Researcher: The target is a DUF2624 domain-containing protein from Bacillaceae, possibly just one domain of it.

Target sequence: MKLLQNVINHKINTISQGELMKYAGQYQVSLTPAQADSIVKSVKGKNIDIFNDAKRSQLVKELARVIGPSKAKEINGLFLKLMK

The starting minibinder, 93 residues long: SSKLVELLEKLQTPEVSLDKDIMIEAASAVANNPNASEEYREYGKVLYRIVKMIKDLLESGEISRTAAFFAPIGAMAAVQDLLKRVIEEIKNN

Here is the predicted structure of the unmutated complex.
């Protein structure tokens, strides 16, 4: 589990704006370059551990400012389901 | 082993990198590979459950496309990392 968590955290903390825009396009999700930049800035260089409830909650609040609270809450709820 | 290499190459291709079906196939291939270490087989089982759940929830309409896009990004990296590790392990044994 530690290896898995480390790989996941590393990817989230190092994702680029270009990667995020590419993935959004693959899923036909409308994400502006400005939104993608804001999301990347919320994780870049911060070494966020999304498996820590307090750290993840801070990230979810920032995500909510970019894509709306309903979507951010849904993403966090899905994470909690996947953790079980 | 050539199957694992094929799956890794598909996941490294930009057009299919977040394809949940390919990720599920890759995770299953590791989980069921008798030549992979038990630790890596267990990681394969965990990743299979994660990606399968995301797919099932999206298909049932229980989660939005936005949630289904964000959730697998970390899992995709983990599946690719796992494939690389298992390919190298088998190659060296």
């Amino acid at each position: 589990m530690k290896l898995l968590q480390n790989v996941i955290n590393h990817k989230i903390n190092t994702i680029s704006q270009g990667e995020l825009m590419k993935y959004a396009g693959q899923y036909q999700v409308s994400l502006t370059p400005a939104q993608a930049d804001s999301i990347v800035k919320s994780v870049k260089g911060k070494n966020i551990d999304i498996f820590n409830d307090a750290k993840r909650s801070q990230l979810v609040k920032e995500l909510a400012r970019v894509i709306g609270p309903s979507k951010a809450k849904e993403i966090n709820g899905l994470f909690l389901k996947l953790m079980k | 082993s050539s199957k694992l290499v094929e799956l890794l190459e598909k996941l490294q291709t930009p057009e299919v990198s977040l394809d949940k079906d390919i990720m599920i196939e890759a995770a299953s291939a590791v989980a069921n590979n008798p030549n992979a270490s038990e630790e890596y087989r267990e990681y394969g089982k965990v990743l299979y459950r994660i990606v399968k759940m995301i797919k099932d929830l999206l298909e049932s309409g229980e989660i939005s496309r936005t949630a289904a896009f964000f959730a697998p990004i970390g899992a995709m990296a983990a599946v690719q990392d796992l494939l690389k590790r298992v390919i190298e392990e088998i190659k060296n044994n």

What is the site like?

Modeller: It is mostly helical, with hydrophobic residues, tyrosines and several charged side chains. Every structure and binding effect here is computed, not measured.

Researcher: What happens with binder leucine 57 to phenylalanine?

Modeller: Leu57, in helix 3, grazes target Leu78 and Lys81. Predicted binding is far weaker than for the starting design, our baseline. No reliable pose emerges, so crowding by the ring is only a guess.

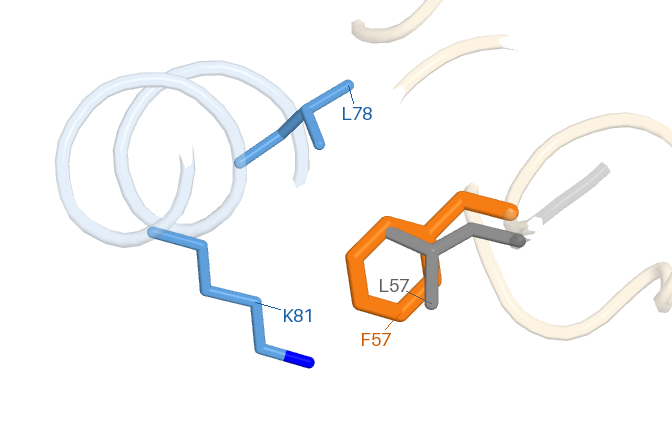
Leucine 57 to phenylalanine, overlaid on the earlier pose, with the old side chain gray, the new one orange, and target Leu78 and Lys81 blue. These views use one predicted model apiece and draw its polar contacts as dashes; the description keeps to bonds found in a majority of the models.

Researcher: And leucine 57 to lysine, beside those same target residues?

Modeller: Computed binding drops sharply, again without a dependable pose. A positive charge may sit poorly near target Lys81, though that cannot explain the phenylalanine result.

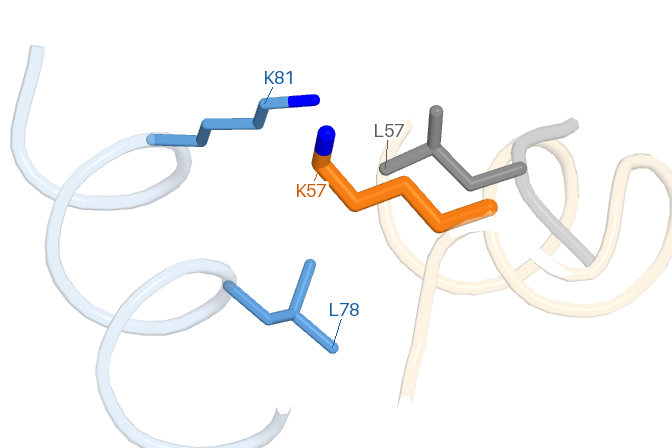
Leucine 57 to lysine, overlaid on the earlier pose beside target Leu78 and Lys81.

Researcher: What about proline 14 to glutamate with phenylalanine 69 to leucine?

Modeller: The binder's loop residue Pro14 makes a backbone hydrogen bond to target Gln26. Phe69, in helix 4, nestles among target Leu20, Tyr23, Ala24, Tyr27 and Val29. The pair makes predicted binding much weaker. Those contacts survive and Glu14 reaches target Lys22, but binder Ser64 loses its contact with target Lys71 and its backbone bond to Glu74. That shift may matter, though neither substitution can be singled out.

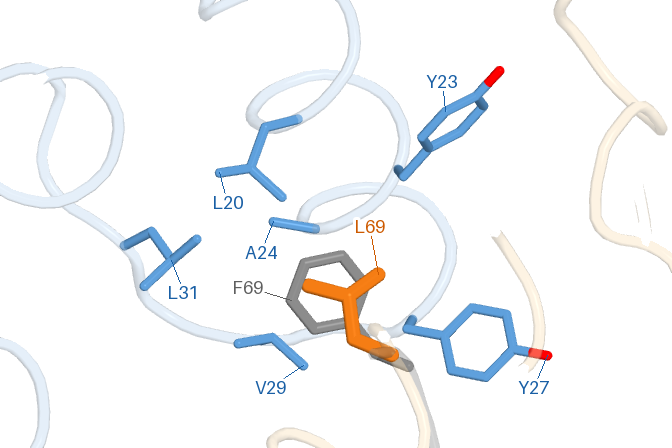
Phenylalanine 69 to leucine among target Leu20, Tyr23, Ala24, Tyr27, Val29 and Leu31.

Researcher: How does proline 14 to lysine with leucine 57 to alanine fare?

Modeller: Pro14 bonds to target Gln26, and Leu57 brushes target Leu78 and Lys81. Computed binding goes down steeply. The binder's placement is uncertain, leaving no contacts to explain why.

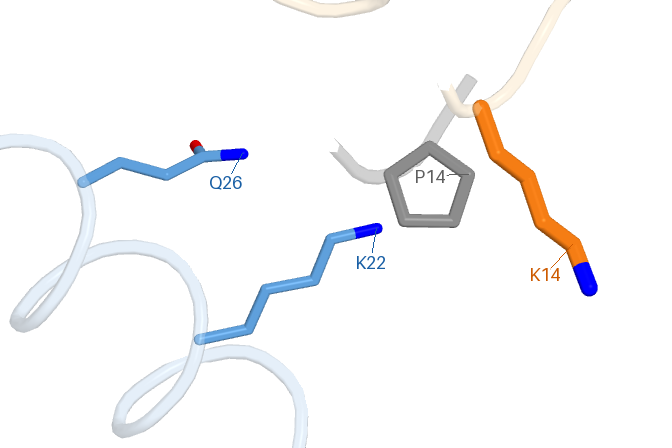
Proline 14 to lysine near target Lys22 and Gln26.

Researcher: And proline 14 to valine with alanine 77 to isoleucine?

Modeller: Besides the proline at target Gln26, this replaces a helix 4 alanine resting against target Lys11. Predicted binding is far weaker, with no trustworthy pose. Isoleucine might be too bulky, but the loop change could also be responsible.

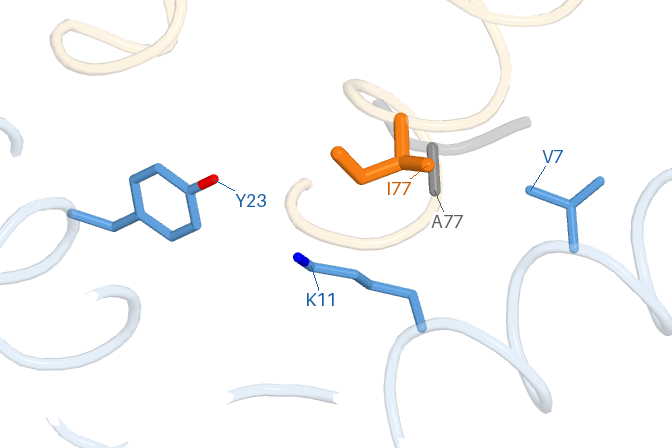
Alanine 77 to isoleucine near target Val7, Lys11 and Tyr23.

Researcher: What of glutamate 15 to tryptophan with alanine 71 to histidine?

Modeller: Glu15, in a loop, lightly touches target Gln26, while Ala71 in helix 4 just reaches target Leu78. There is a large fall in computed binding, and no settled pose. Both side chains grow, so crowding is possible.

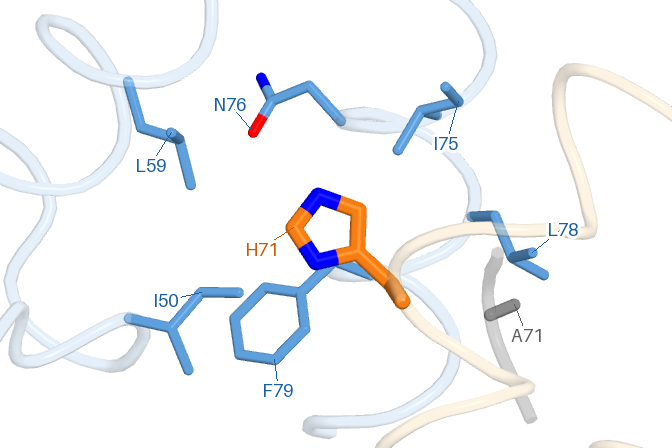
Alanine 71 to histidine with target Ile50, Leu59, Ile75, Asn76, Leu78 and Phe79.

Researcher: The next step pairs lysine 20 to tyrosine with alanine 77 to serine.

Modeller: Lys20, in helix 2, hydrogen-bonds to target Tyr27, and Ala77 meets target Lys11. Predicted binding weakens greatly. Without a credible pose, I cannot tell whether replacing the lysine or adding serine's polar hydroxyl matters more.

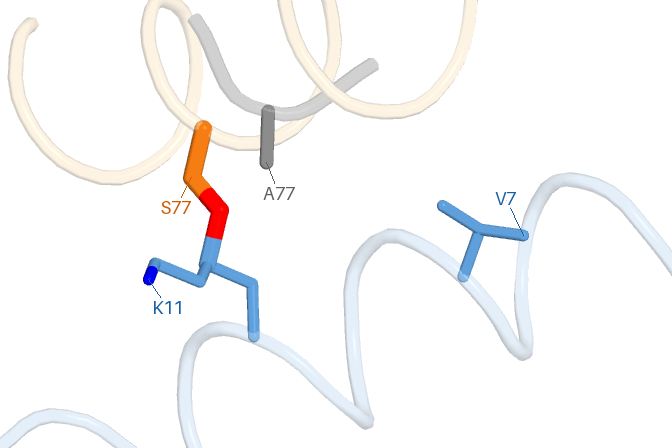
Alanine 77 to serine near target Val7 and Lys11.

Researcher: What does alanine 67 to leucine do?

Modeller: Ala67, in helix 4, lies against target Glu74 and Ile75. Computed binding goes far down, and the complex has no reliable arrangement. Space that suits a methyl group may not accommodate leucine.

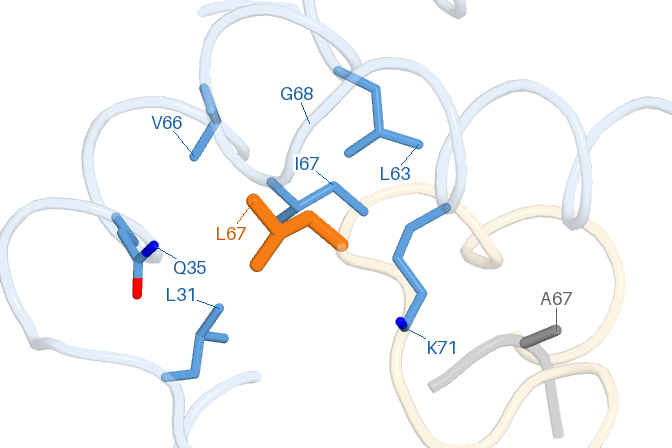
Alanine 67 to leucine, overlaid on the earlier pose near target residues including Leu63, Ile67 and Lys71.

Researcher: And leucine 18 to methionine?

Modeller: This loop leucine contacts target Tyr23 and Tyr27, with a backbone hydrogen bond to the latter. Predicted binding is much weaker. Met18 keeps those interactions and adds target Gln26, but binder Ser64 and Ile73 lose touch with target Lys71 and Lys11, respectively. Perhaps branched leucine seats the binder better than flexible methionine; the local contacts alone do not explain the loss.

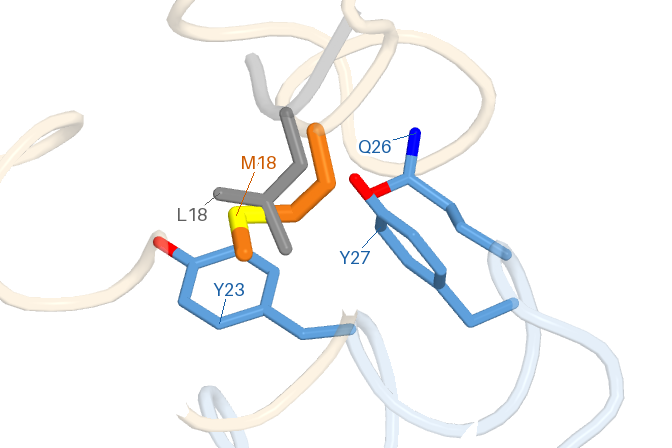
Leucine 18 to methionine beside target Tyr23, Gln26 and Tyr27.

Researcher: How about arginine 65 to methionine?

Modeller: Arg65, in helix 4, skims target Tyr27, Gln28 and Val29. Computed binding falls heavily, without a convincing pose. This interface edge may prefer a charged, water-friendly side chain.

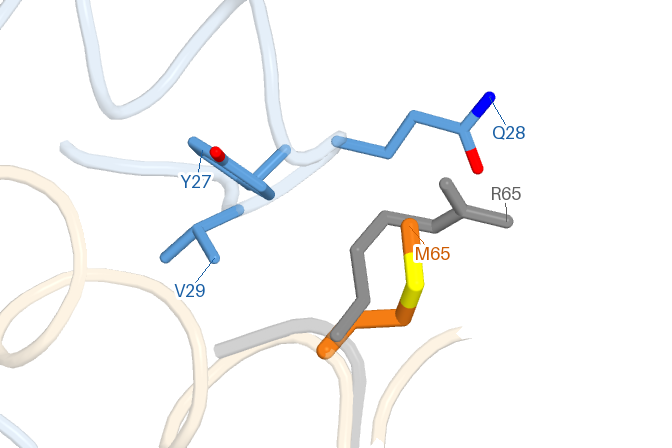
Arginine 65 to methionine near target Tyr27, Gln28 and Val29.

Researcher: And tyrosine 40 to methionine with leucine 47 to phenylalanine?

Modeller: Both sit in helix 3, Tyr40 grazing target Leu3 and Leu47 pressing against target Leu4. Together the substitutions leave predicted binding far weaker. No dependable pose shows why, although both new side chains are hydrophobic, like those target leucines.

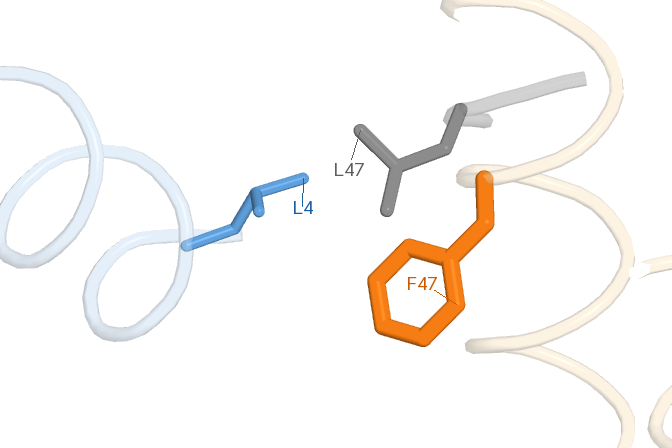
Leucine 47 to phenylalanine near target Leu4.

Researcher: What happens with glycine 74 to leucine?

Modeller: Gly74, in helix 4, hardly reaches target Ile8. Computed binding goes up, and this becomes the baseline. Leu74 fits against target Ile8, Lys11 and Ile12, probably filling a hydrophobic gap, and leucine also favors a helix more than glycine does. The gain comes despite binder Leu18 losing its backbone bond to target Tyr27, and binder Met76 its contact with target Tyr23.

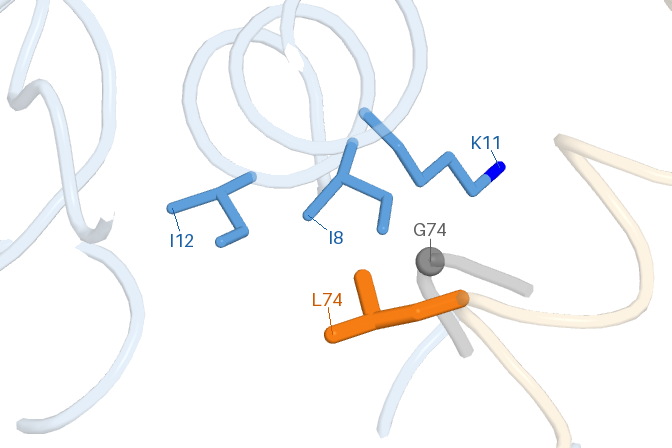
Glycine 74 to leucine beside target Ile8, Lys11 and Ile12.

Researcher: With Leu74 carried forward, what does methionine 53 to lysine do?

Modeller: Met53, in helix 3, rests on target Lys81 and Leu82. Predicted binding is about the same, so the baseline stays. Lys53 keeps the Leu82 contact and hydrogen-bonds to the backbone of Lys81, while binder Ile50 loses target Leu82. These effects may cancel.

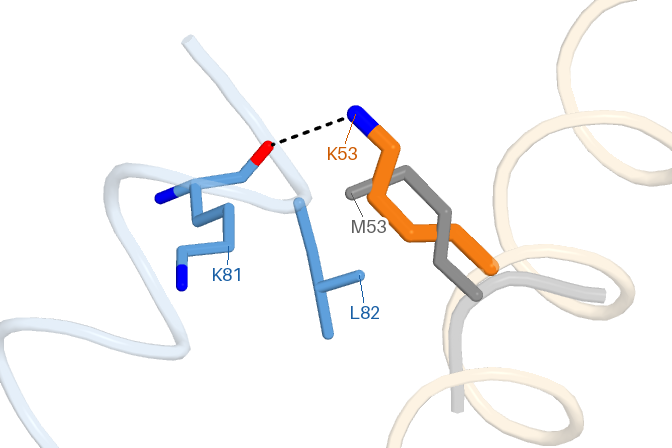
Methionine 53 to lysine beside target Lys81 and Leu82.

Researcher: And tyrosine 40 to arginine?

Modeller: Tyr40 makes only glancing contact with target Leu3. Computed binding plunges, and the pose is unreliable. Since the earlier variant replacing this tyrosine also fares poorly, the ring may support the binder's own fold.

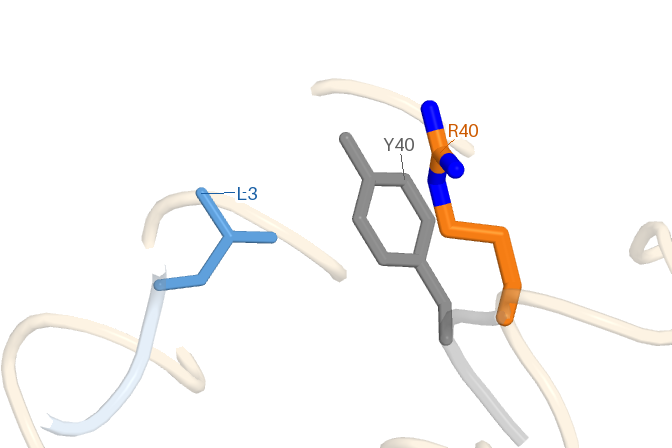
Tyrosine 40 to arginine, overlaid on the earlier pose near target Leu3.

Researcher: What about aspartate 81 to asparagine?

Modeller: Binder Asp81, in helix 4, touches target Val7. Predicted binding is weaker. Asn81 keeps that contact, while binder Ile50 loses target Leu82. The two side chains have similar shapes, so the negative charge may help against this lysine-rich target, though the contacts do not establish that.

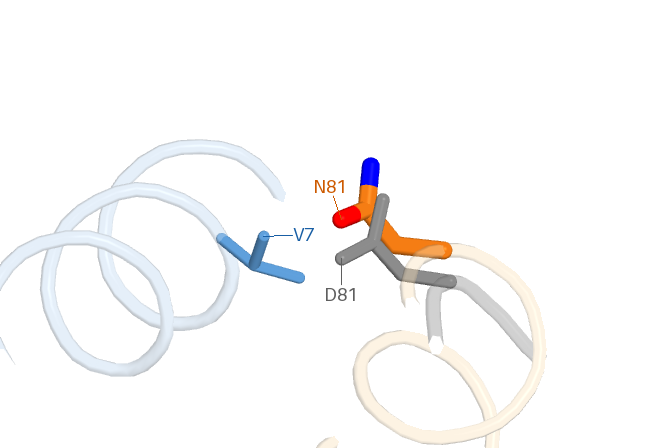
Aspartate 81 to asparagine beside target Val7.

Researcher: How does proline 14 to glutamate with isoleucine 63 to valine fare?

Modeller: In this baseline Pro14 only brushes target Lys22 and Gln26, while the loop residue Ile63 leans on target Leu78. Computed binding goes down a long way. Glu14 has no steady partner, Val63 merely grazes target Glu74, and binder Leu74 loses target Lys11. The shorter valine may leave Leu78 less covered, but this step does not isolate it.

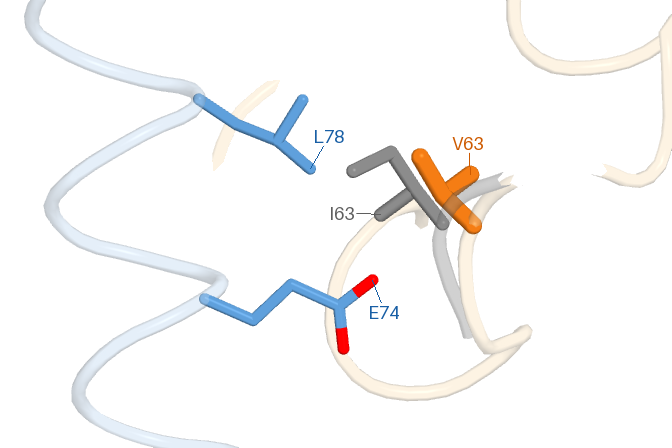
Isoleucine 63 to valine near target Glu74 and Leu78.

Researcher: And serine 17 to alanine with alanine 27 to serine?

Modeller: Neither binder residue, Ser17 in a loop or Ala27 in helix 2, steadily touches the target. Predicted binding is far weaker. The replacements make no steady contact either, though binder Ile50 loses target Met83 and binder Leu18 regains its backbone bond to target Tyr27. An indirect effect on the binder's shape is plausible.

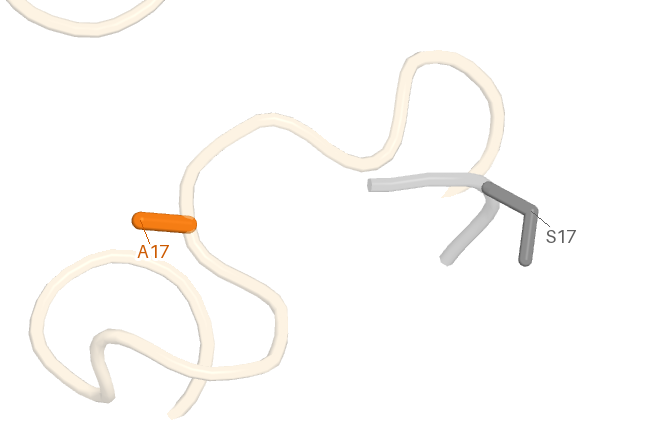
Serine 17 to alanine, with the old binder overlaid on the new pose and no target residue close enough to draw.

Researcher: What of proline 14 to glutamate with proline 72 to leucine?

Modeller: Pro14 brushes target Lys22 and Gln26, and Pro72, in helix 4, sits against target Tyr27. Predicted binding is stronger, and both substitutions join the baseline. Glu14 grazes Gln26, Leu72 keeps Tyr27, and binder Arg65 now settles against that ring too, while binder Thr66 loses target Val29. Leucine supplies the backbone hydrogen-bond donor that proline lacks, which may steady the helix, but the credit belongs to the pair.

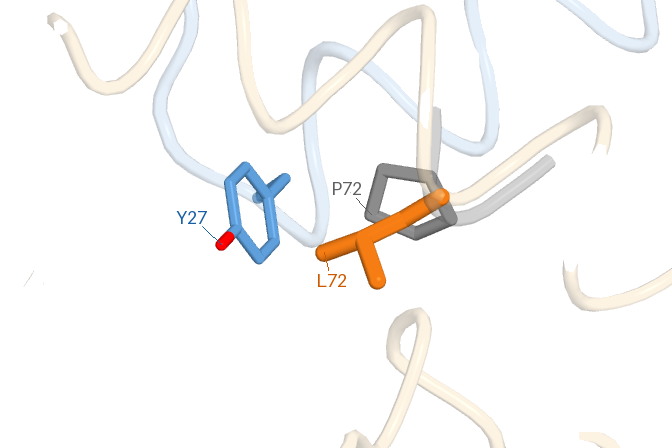
Proline 72 to leucine beside target Tyr27.

Researcher: And methionine 53 to lysine with phenylalanine 69 to leucine?

Modeller: Met53 contacts target Lys81 and Leu82, and Phe69 occupies the target patch from Leu20 to Val29. Computed binding is essentially unchanged, so neither is kept. Lys53 retains only Leu82, and Leu69 loses Leu20 but holds the rest of the patch. Contacts gained elsewhere, including binder Thr66 with target Val29, may compensate.

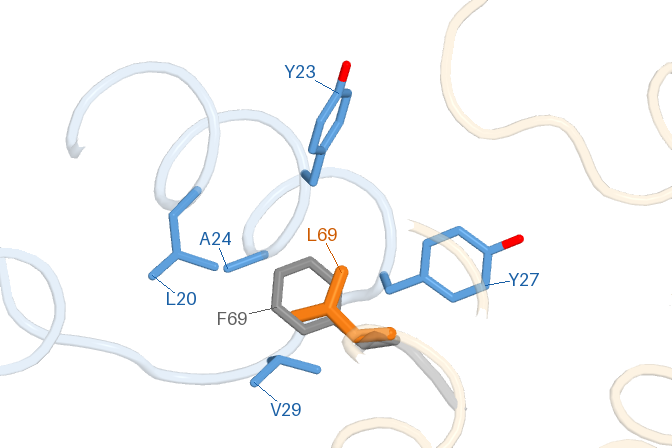
Phenylalanine 69 to leucine among target Leu20, Tyr23, Ala24, Tyr27 and Val29.

Researcher: Which design comes out best overall?

Modeller: The one combining glycine 74 to leucine, proline 14 to glutamate and proline 72 to leucine. Its predicted binding is far stronger than the starting design's, and its interface is modelled with confidence.

Its sequence: SSKLVELLEKLQTEEVSLDKDIMIEAASAVANNPNASEEYREYGKVLYRIVKMIKDLLESGEISRTAAFFALILAMAAVQDLLKRVIEEIKNN

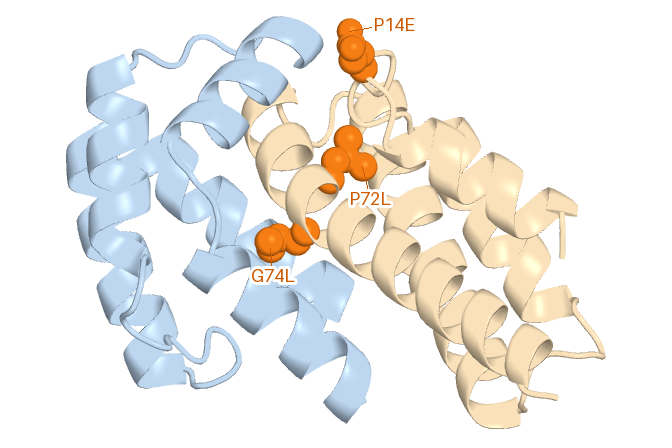
The final complex, with the target pale blue, the binder pale orange and the side chains that differ from the start as orange spheres.

Researcher: So what does this target want from a binder?

Modeller: The predictions favor a largely hydrophobic face on helix 4. Leucine at binder position 74, against target Ile8, Lys11 and Ile12, has the clearest support. Binder Phe69, Leu72 and Ile73, with Leu18 from a loop, cover the region of target Tyr23 and Tyr27, while binder Phe70 meets target Ile39 and Ile75. Leu72 is supported only together with Glu14, and leucine at 69 is tolerated in one combination but not another.

Around that core, binder Tyr43 covers target Met1, Leu3 and Leu4, and hydrophobic Ile50, Met53 and Ile54 gather at target Leu82, with lysine tolerated at 53. Binder Ile63 covers target Leu78, and Ser64 hydrogen-bonds to target Glu74.

The predictions also favor keeping the binder's small Ala67, branched Leu18 and acidic Asp81, and less certainly Ala77, which changes only in pairs. They argue against treating Tyr40, Leu57 or Arg65 as free to vary just because their starting contacts are light: every substitution tried alone there sharply weakens computed binding.